# Side-chain replacements in a nanobody against a DUF2442 protein

The target was a DUF2442 domain-containing protein from Eubacteriales.

Target sequence: MFYKVKEVQPLPAYHLLIRFVTGEYKQYHVAPLFEKWDIFKTLSSVKGLFEQVKVDAGGYGISWNDDIDLSCNELWENGTPIEPATADDLRTMQAACEEYAQSETVNHNGIN

Starting nanobody, numbered sequentially like the target: EVQLVESGGGLVQAGGSLRLSCVASGIDLSDSLNAWYRQPPGNERDWVATIYEGATHYADSVKGRFTVSRDNAKNTLYLQMNSLEPEDTATYYCWDLNANIWGQGTLVTVSS

In silico complex, binder last:
Amino acid sequence: MFYKVKEVQPLPAYHLLIRFVTGEYKQYHVAPLFEKWDIFKTLSSVKGLFEQVKVDAGGYGISWNDDIDLSCNELWENGTPIEPATADDLRTMQAACEEYAQSETVNHNGIN
Amino acid sequence: EVQLVESGGGLVQAGGSLRLSCVASGIDLSDSLNAWYRQPPGNERDWVATIYEGATHYADSVKGRFTVSRDNAKNTLYLQMNSLEPEDTATYYCWDLNANIWGQGTLVTVSS
Repeated sequence: MFYKVKEVQPLPAYHLLIRFVTGEYKQYHVAPLFEKWDIFKTLSSVKGLFEQVKVDAGGYGISWNDDIDLSCNELWENGTPIEPATADDLRTMQAACEEYAQSETVNHNGIN
Repeated sequence: EVQLVESGGGLVQAGGSLRLSCVASGIDLSDSLNAWYRQPPGNERDWVATIYEGATHYADSVKGRFTVSRDNAKNTLYLQMNSLEPEDTATYYCWDLNANIWGQGTLVTVSS
């Protein structure tokens, strides 16, 4: 049985928000995989790569690139349930963190 | 055992201050996103404040009055609450993203 993915969104601290075709939300912590699989360390060492995650055709998994992916059933079995309201807060925080980091860079270095 | 324990709640007059603590055991707060939430009596749980990688974010209703901080040596999250108002009355919860775990809550009552 395949618990197909409908949507994936990056969250802070190498977490993913997953919405399944069934309508259920789970969060999945990717960082523990860095110790298990060396290829996953690329997600932390290459700027911007983690945020490039996409749902695979048919919802059978998610991918960051041709080399780094996770199956839909991995996400289902090892993700943990998250309330929709908490997921919304995290999406808002992620967007604010990106805007703050951009603003801080412009203002931070003292040449502003 | 992974656990978050809040403390510091109590009864305070409007205009007063309280500092809440959230002590973590079994997990390390320093590489995670941590948040404070509150649940007013008879209402939904609302986001209050977040700390991640040294950056802090606040709900509009508490900006300028509340400060979230973290002491990594004590593995403890704090919420400094100043200029308290009756509408701040709620049970306050801490949350850790990496473990996806909530504390038991600590009740804050602000009397007029």

Every structure and effect reported here came from a computed prediction of the interface, and none was measured.

## Step 1: L33V + N98Q

As a result of L33V + N98Q, predicted affinity fell sharply, so the starting design remained the template, the best design so far. In CDR1, L33 had rested against the target's P12 and M93, while N98 in CDR3 lay against its H15 and H29. Valine shortens one side chain and glutamine lengthens the other. Either could have spoiled the fit, but the variant could not be placed reliably on the target.

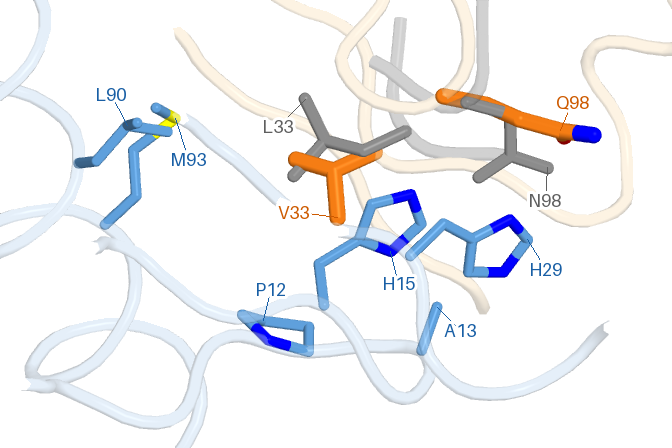
L33V + N98Q near the target's P12, M93, H15 and H29, with old side chains gray, new ones orange and target residues blue. Only one of the repeated predictions is pictured each time, with dashes for its possible hydrogen bonds; a bond that most other predictions lack is treated as absent in the text.

## Step 2: H57F + L97M

Carrying H57F + L97M, the binder was predicted to bind better and became the new template. In CDR2, F57 kept histidine's contact with the target's A96 and added the neighbouring helix residue C97. In CDR3, M97 kept leucine's contacts with the target's H15 and L90, reached L11 and P12, and formed backbone hydrogen bonds to H15 and Q27. Broader nonpolar contact probably outweighed the binder's L33 losing touch with the target's M93.

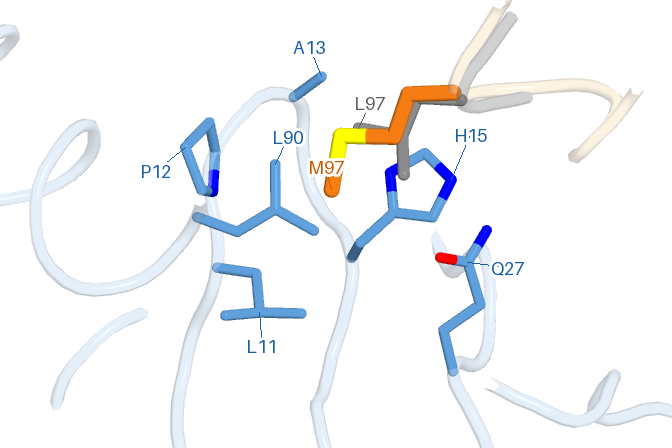
L97M beside the target's L11, P12, H15, Q27 and L90.

## Step 3: N98L + N100H

Against the template, N98L + N100H came out far weaker in the prediction, with no dependable binding arrangement. The binder's N98 had hydrogen-bonded to the target's H29, and its N100 to T80 and the backbone of P81. Leucine cannot make such side-chain bonds, and histidine brings a bulkier ring, so lost polar contacts or crowding may have been responsible.

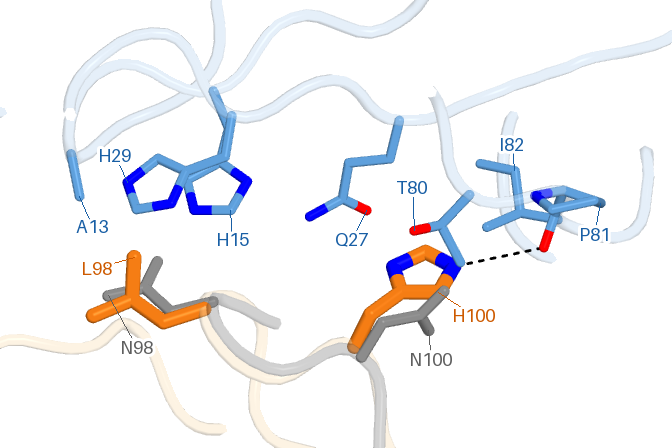
N98L + N100H near the target's H15, H29, T80 and P81.

## Step 4: D31Y + A55S

In the D31Y + A55S variant, the modelled interaction with the target was greatly weakened, and its geometry became uncertain. D31 in CDR1 had only grazed the target's A13, while A55 in CDR2 lay against the target's Y100. The replacements added a large ring at one site and a hydroxyl at the other, but these modest contacts did not explain so large a loss.

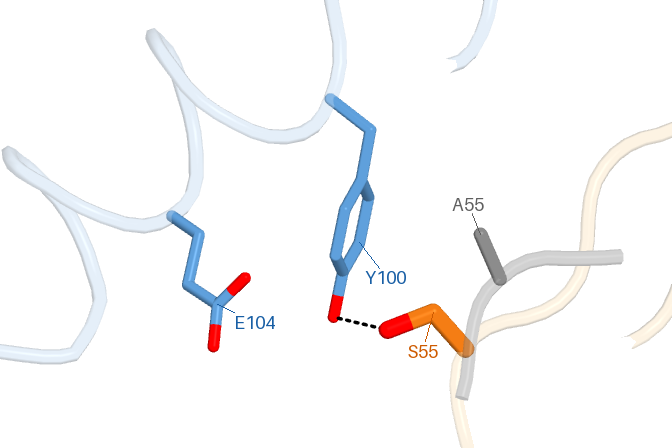
A55S beside the target's Y100 and E104.

## Step 5: E53D + N98H

When E53D + N98H was assessed, it was predicted to bind much less strongly than the template, without settling into a credible complex. E53 in CDR2 had made no lasting contact with the target. Suspicion therefore fell on the binder's position 98, where a ring replaced the small amide fitted against the target's H15 and H29, although an indirect effect of E53D remained possible.

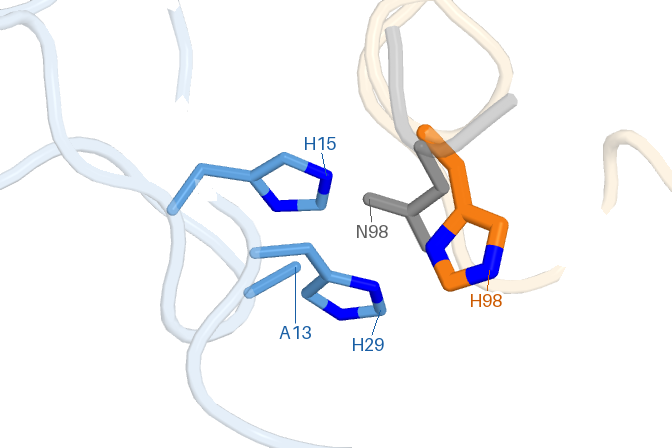
N98H beside the target's A13, H15 and H29.

## Step 6: F57Y + M97L

According to the prediction, F57Y + M97L made the binder much worse at holding the target. Y57 touched the target's A96 and C97 just as phenylalanine had. The binder's L97 kept the backbone hydrogen bonds and the H15 contact but lost the target's L11, P12 and L90, and the binder's Y52 lost the target's C97. The contacts pointed to branched leucine filling this site less well than long, flexible methionine.

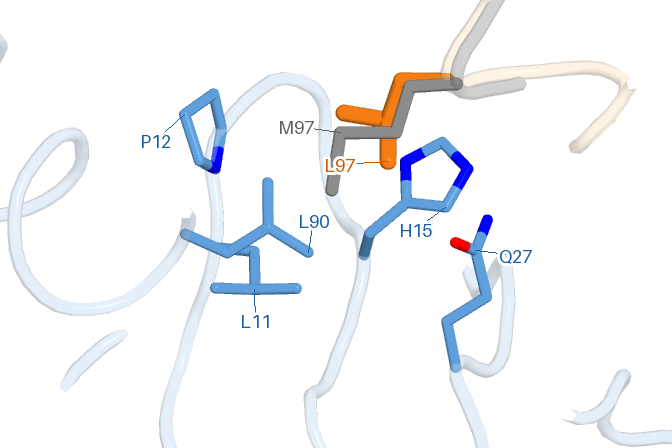
M97L among the target's L11, P12, H15, Q27 and L90.

## Step 7: G54A + N98Y

With G54A + N98Y, computed affinity dropped steeply, and no trustworthy complex emerged. The backbone of G54 in CDR2 had hydrogen-bonded to the target's Y100, and alanine may have restricted the loop shape that allowed this. Tyrosine at the binder's position 98 was also much larger than the asparagine that had bonded to the target's H29.

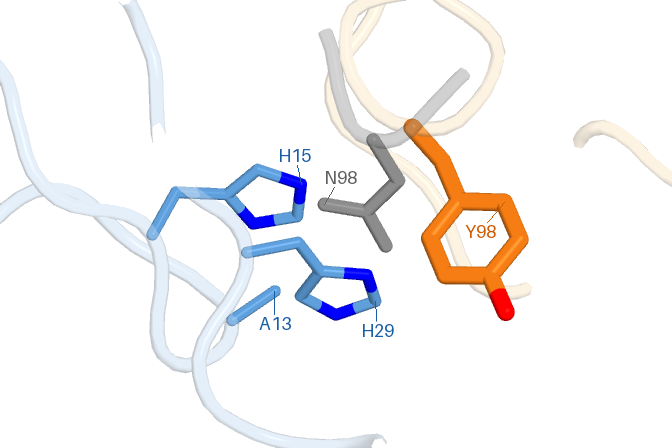
N98Y near the target's A13, H15 and H29.

## Step 8: Y58T + W95Y + N100A

Carrying Y58T + W95Y + N100A, the binder was expected to bind far better, and all three replacements entered the template. Position 58 in CDR2 had no steady contact before or after. In CDR3, Y95 kept tryptophan's contact with the target's L90, gave up T86 and hydrogen-bonded to Q27. The binder's A100 simply rested on the target's T80, without asparagine's hydrogen bonds.

The binder also shifted on the target. Its L33 gained the target's A13 and M93, its framework Y37 moved a hydrogen bond from the side chain of D89 to the backbone, and its Y52 lost P12 and a bond to the A13 backbone. A smaller residue at binder position 100 may have allowed better seating, but no replacement was tested alone.

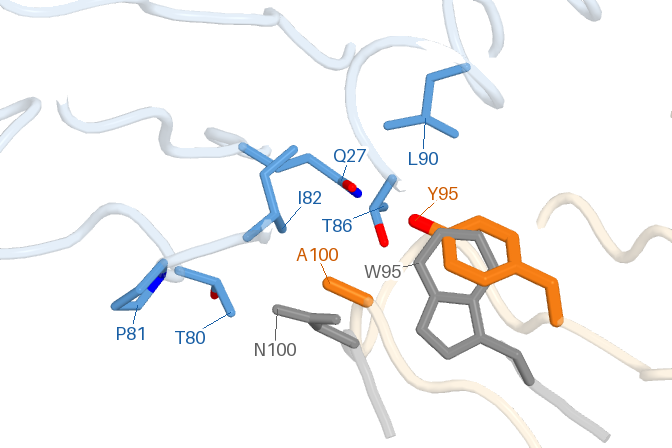
W95Y + N100A near the target's Q27, T80, P81, T86 and L90.

## Step 9: T50R + T56R + Y95T

Compared with the template, T50R + T56R + Y95T was far weaker in the prediction and could not be positioned with confidence. In CDR2, T50 had touched the target's M93, and T56 had brushed the target's Y100. Long, charged arginines probably suited this largely nonpolar helix face poorly, while threonine at binder position 95 removed the ring that had met the target's L90 and Q27.

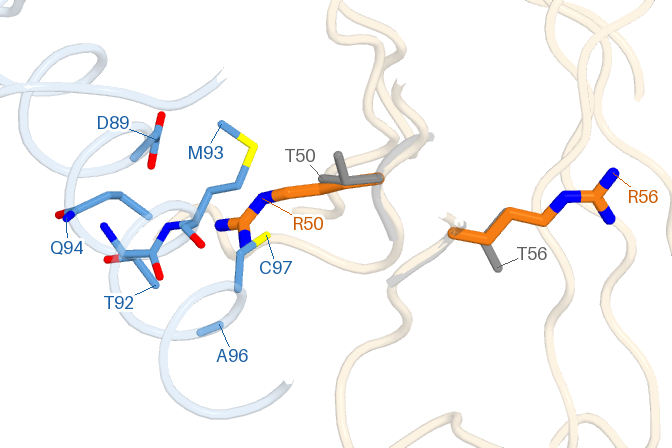
T50R + T56R, laid onto the earlier design's pose, near the target's D89, M93, A96 and C97.

## Step 10: L33Y + Y95L + A99P

In the L33Y + Y95L + A99P variant, the predicted interaction was severely weakened, leaving no reliable structure. The binder's L33 had fitted among the target's P12, A13 and M93, where tyrosine may have been too large. Leucine at binder position 95 could not hydrogen-bond to the target's Q27, and proline may have distorted CDR3 where A99 had lightly touched the target's T80.

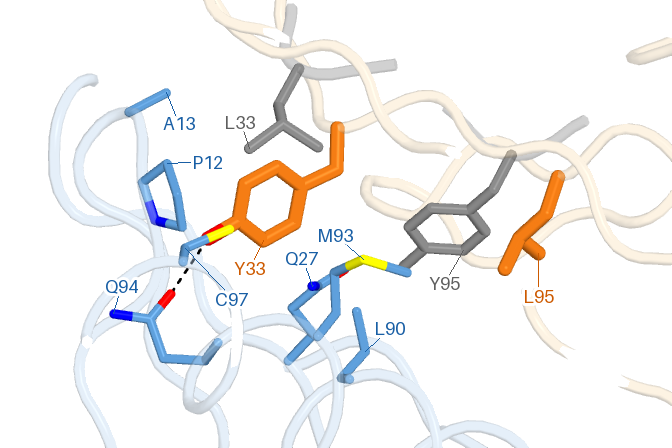
L33Y + Y95L near the target's P12, A13, Q27, L90 and M93.

## Step 11: Y52I + N98Q + A100L

The Y52I + N98Q + A100L variant was modelled as binding much less strongly than the template, with its placement unresolved. The binder's Y52 had covered the target's A13, its N98 had hydrogen-bonded to H15 and H29, and its A100 had met T80. Glutamine kept the amide but extended it, as in step 1, which suggested that length mattered here. Losing the ring or enlarging the alanine could also have contributed.

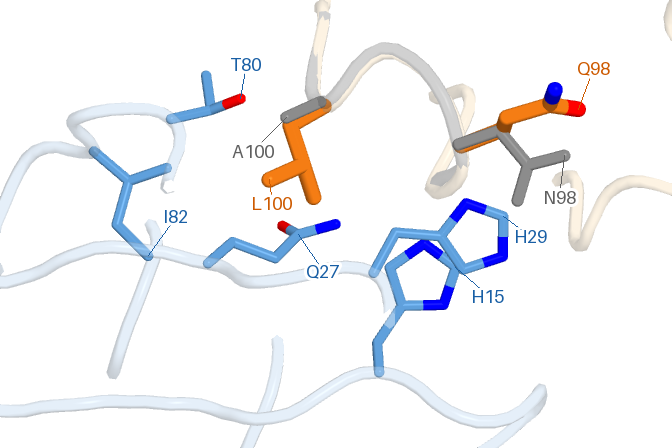
N98Q + A100L, laid onto the earlier design's pose, near the target's H15, H29 and T80.

## Step 12: L33V + T50D

According to the prediction, L33V + T50D left the binder far less able to hold the target, and no convincing complex formed. Both original side chains had touched the target's M93. Valine may have been too short to reach it, and aspartate would have placed a charge against a nonpolar side chain, which is usually costly.

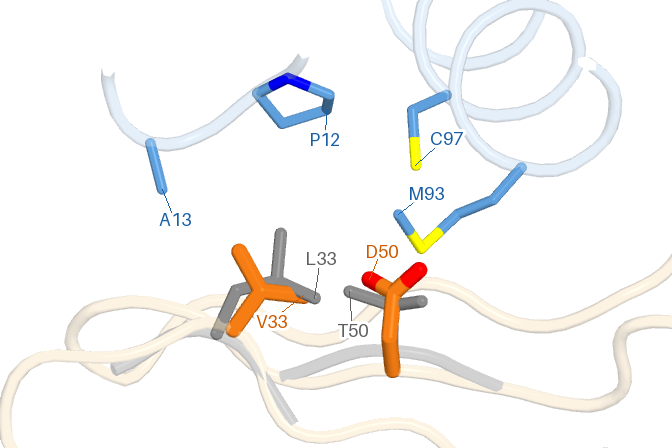
L33V + T50D, laid onto the earlier design's pose, near the target's P12, A13, M93 and C97.

## Step 13: F57Y + Y95W

As a result of F57Y + Y95W, predicted affinity increased, and both replacements were carried forward. Y57 kept phenylalanine's contacts with the target's C97 and Y100. The restored W95 gave up the hydrogen bond to the target's Q27 but covered T86 as well as L90, so its broader ring may have suited the helix better. By inference, W95Y had not been essential in step 8, and F57Y was the less likely cause of the loss in step 6.

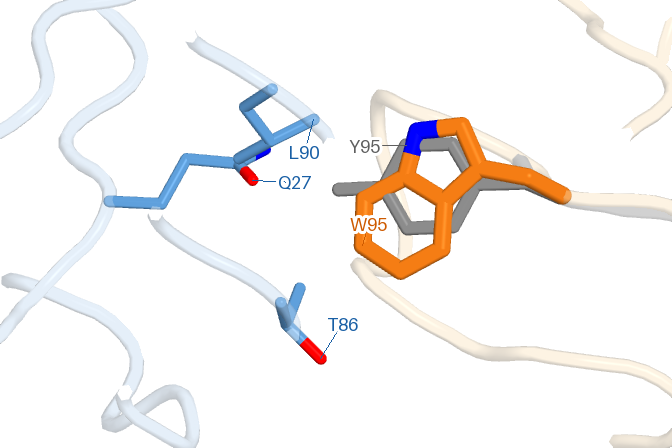
Y95W beside the target's Q27, T86 and L90.

## Step 14: Y52G + A100P

Carrying Y52G + A100P, the binder was predicted to bind much worse than the template. Glycine lost the ring's contact with the target's A13, which the binder's E53 now touched, and the binder's L33 lost P12. The binder's P100 kept the target's T80 and added Q27. Removing tyrosine seemed the likelier cause, although proline may also have strained CDR3.

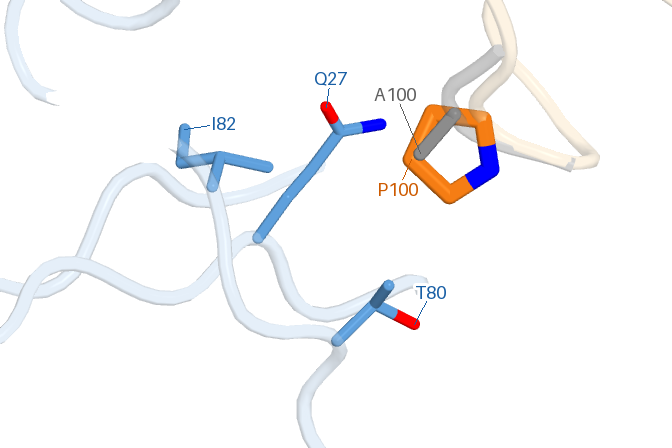
A100P beside the target's Q27, T80 and I82.

## Step 15: M97L + A99N

Set against the template, M97L + A99N was computed to be far weaker. The binder's position 99 had no stable contact in either form. Its L97 gained the target's P12 and a backbone bond to H15 but lost L11 and M93. The binder shifted, its L33 trading the target's M93 for L90 and its R45 leaving D89. As in step 6, methionine's longer reach appeared to matter.

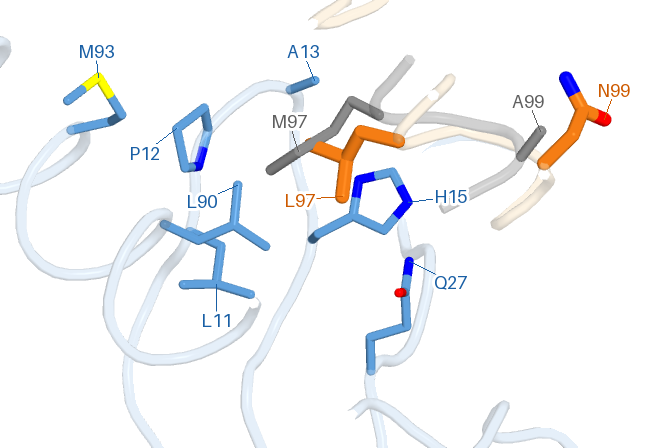
M97L + A99N near the target's L11, P12, H15, L90 and M93.

## Step 16: A35T + Y57N

In the A35T + Y57N variant, the modelled interaction was greatly weakened, and the binder's position became uncertain. Asparagine removed the ring that had lain against the target's C97 and Y100. In CDR1, A35 had only skimmed the target's M93, and branched threonine may have crowded that spot.

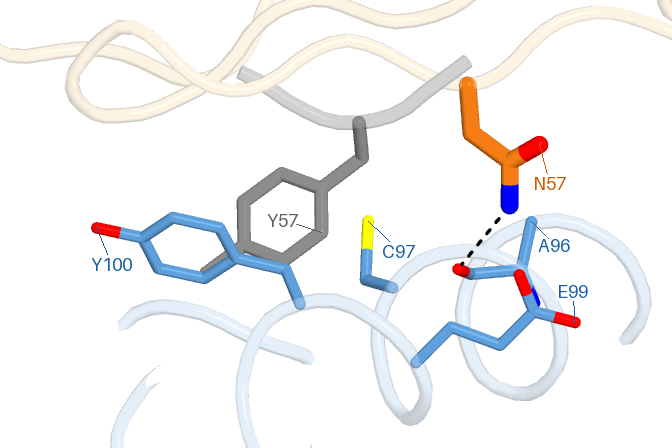
Y57N near the target's A96, C97 and Y100.

## What the predictions favor

The best design came from step 13. It differed from the start by H57Y + Y58T + L97M + N100A and was predicted to bind far better, with a confidently modelled interface.

Final sequence: EVQLVESGGGLVQAGGSLRLSCVASGIDLSDSLNAWYRQPPGNERDWVATIYEGATYTADSVKGRFTVSRDNAKNTLYLQMNSLEPEDTATYYCWDMNAAIWGQGTLVTVSS

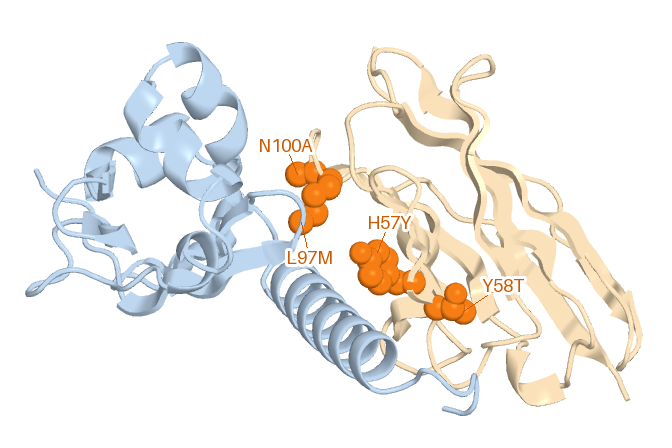
The whole final complex, with the target pale blue, the binder pale orange and side chains that differ from the start as orange spheres.

Because replacements always came in groups, preferences at single positions remained inferences. Along the target's helical surface, the predictions favored nonpolar cover: the binder's L33, W47 and T50 around M93, tryptophan at 95 over T86 and L90, and an aromatic ring at 57 against C97 and Y100. Framework residues supplied polar anchors, with Y37 bonding to the backbone of the target's D89, R45 forming a salt bridge with it, and W102 bonding to T86.

Along the target's strands and loops, they favored methionine at binder position 97, reaching L11, H15, L90 and M93 while its backbone bonded to Q27. They also favored asparagine at 98 for the target's H15, a small alanine at 100 for T80, and tyrosine at 52 over A13.

The changes to avoid, on these predictions, were replacing the binder's N98, resizing L33, putting a charge at 50, returning to leucine at 97, and removing the rings at 52, 57 or 95.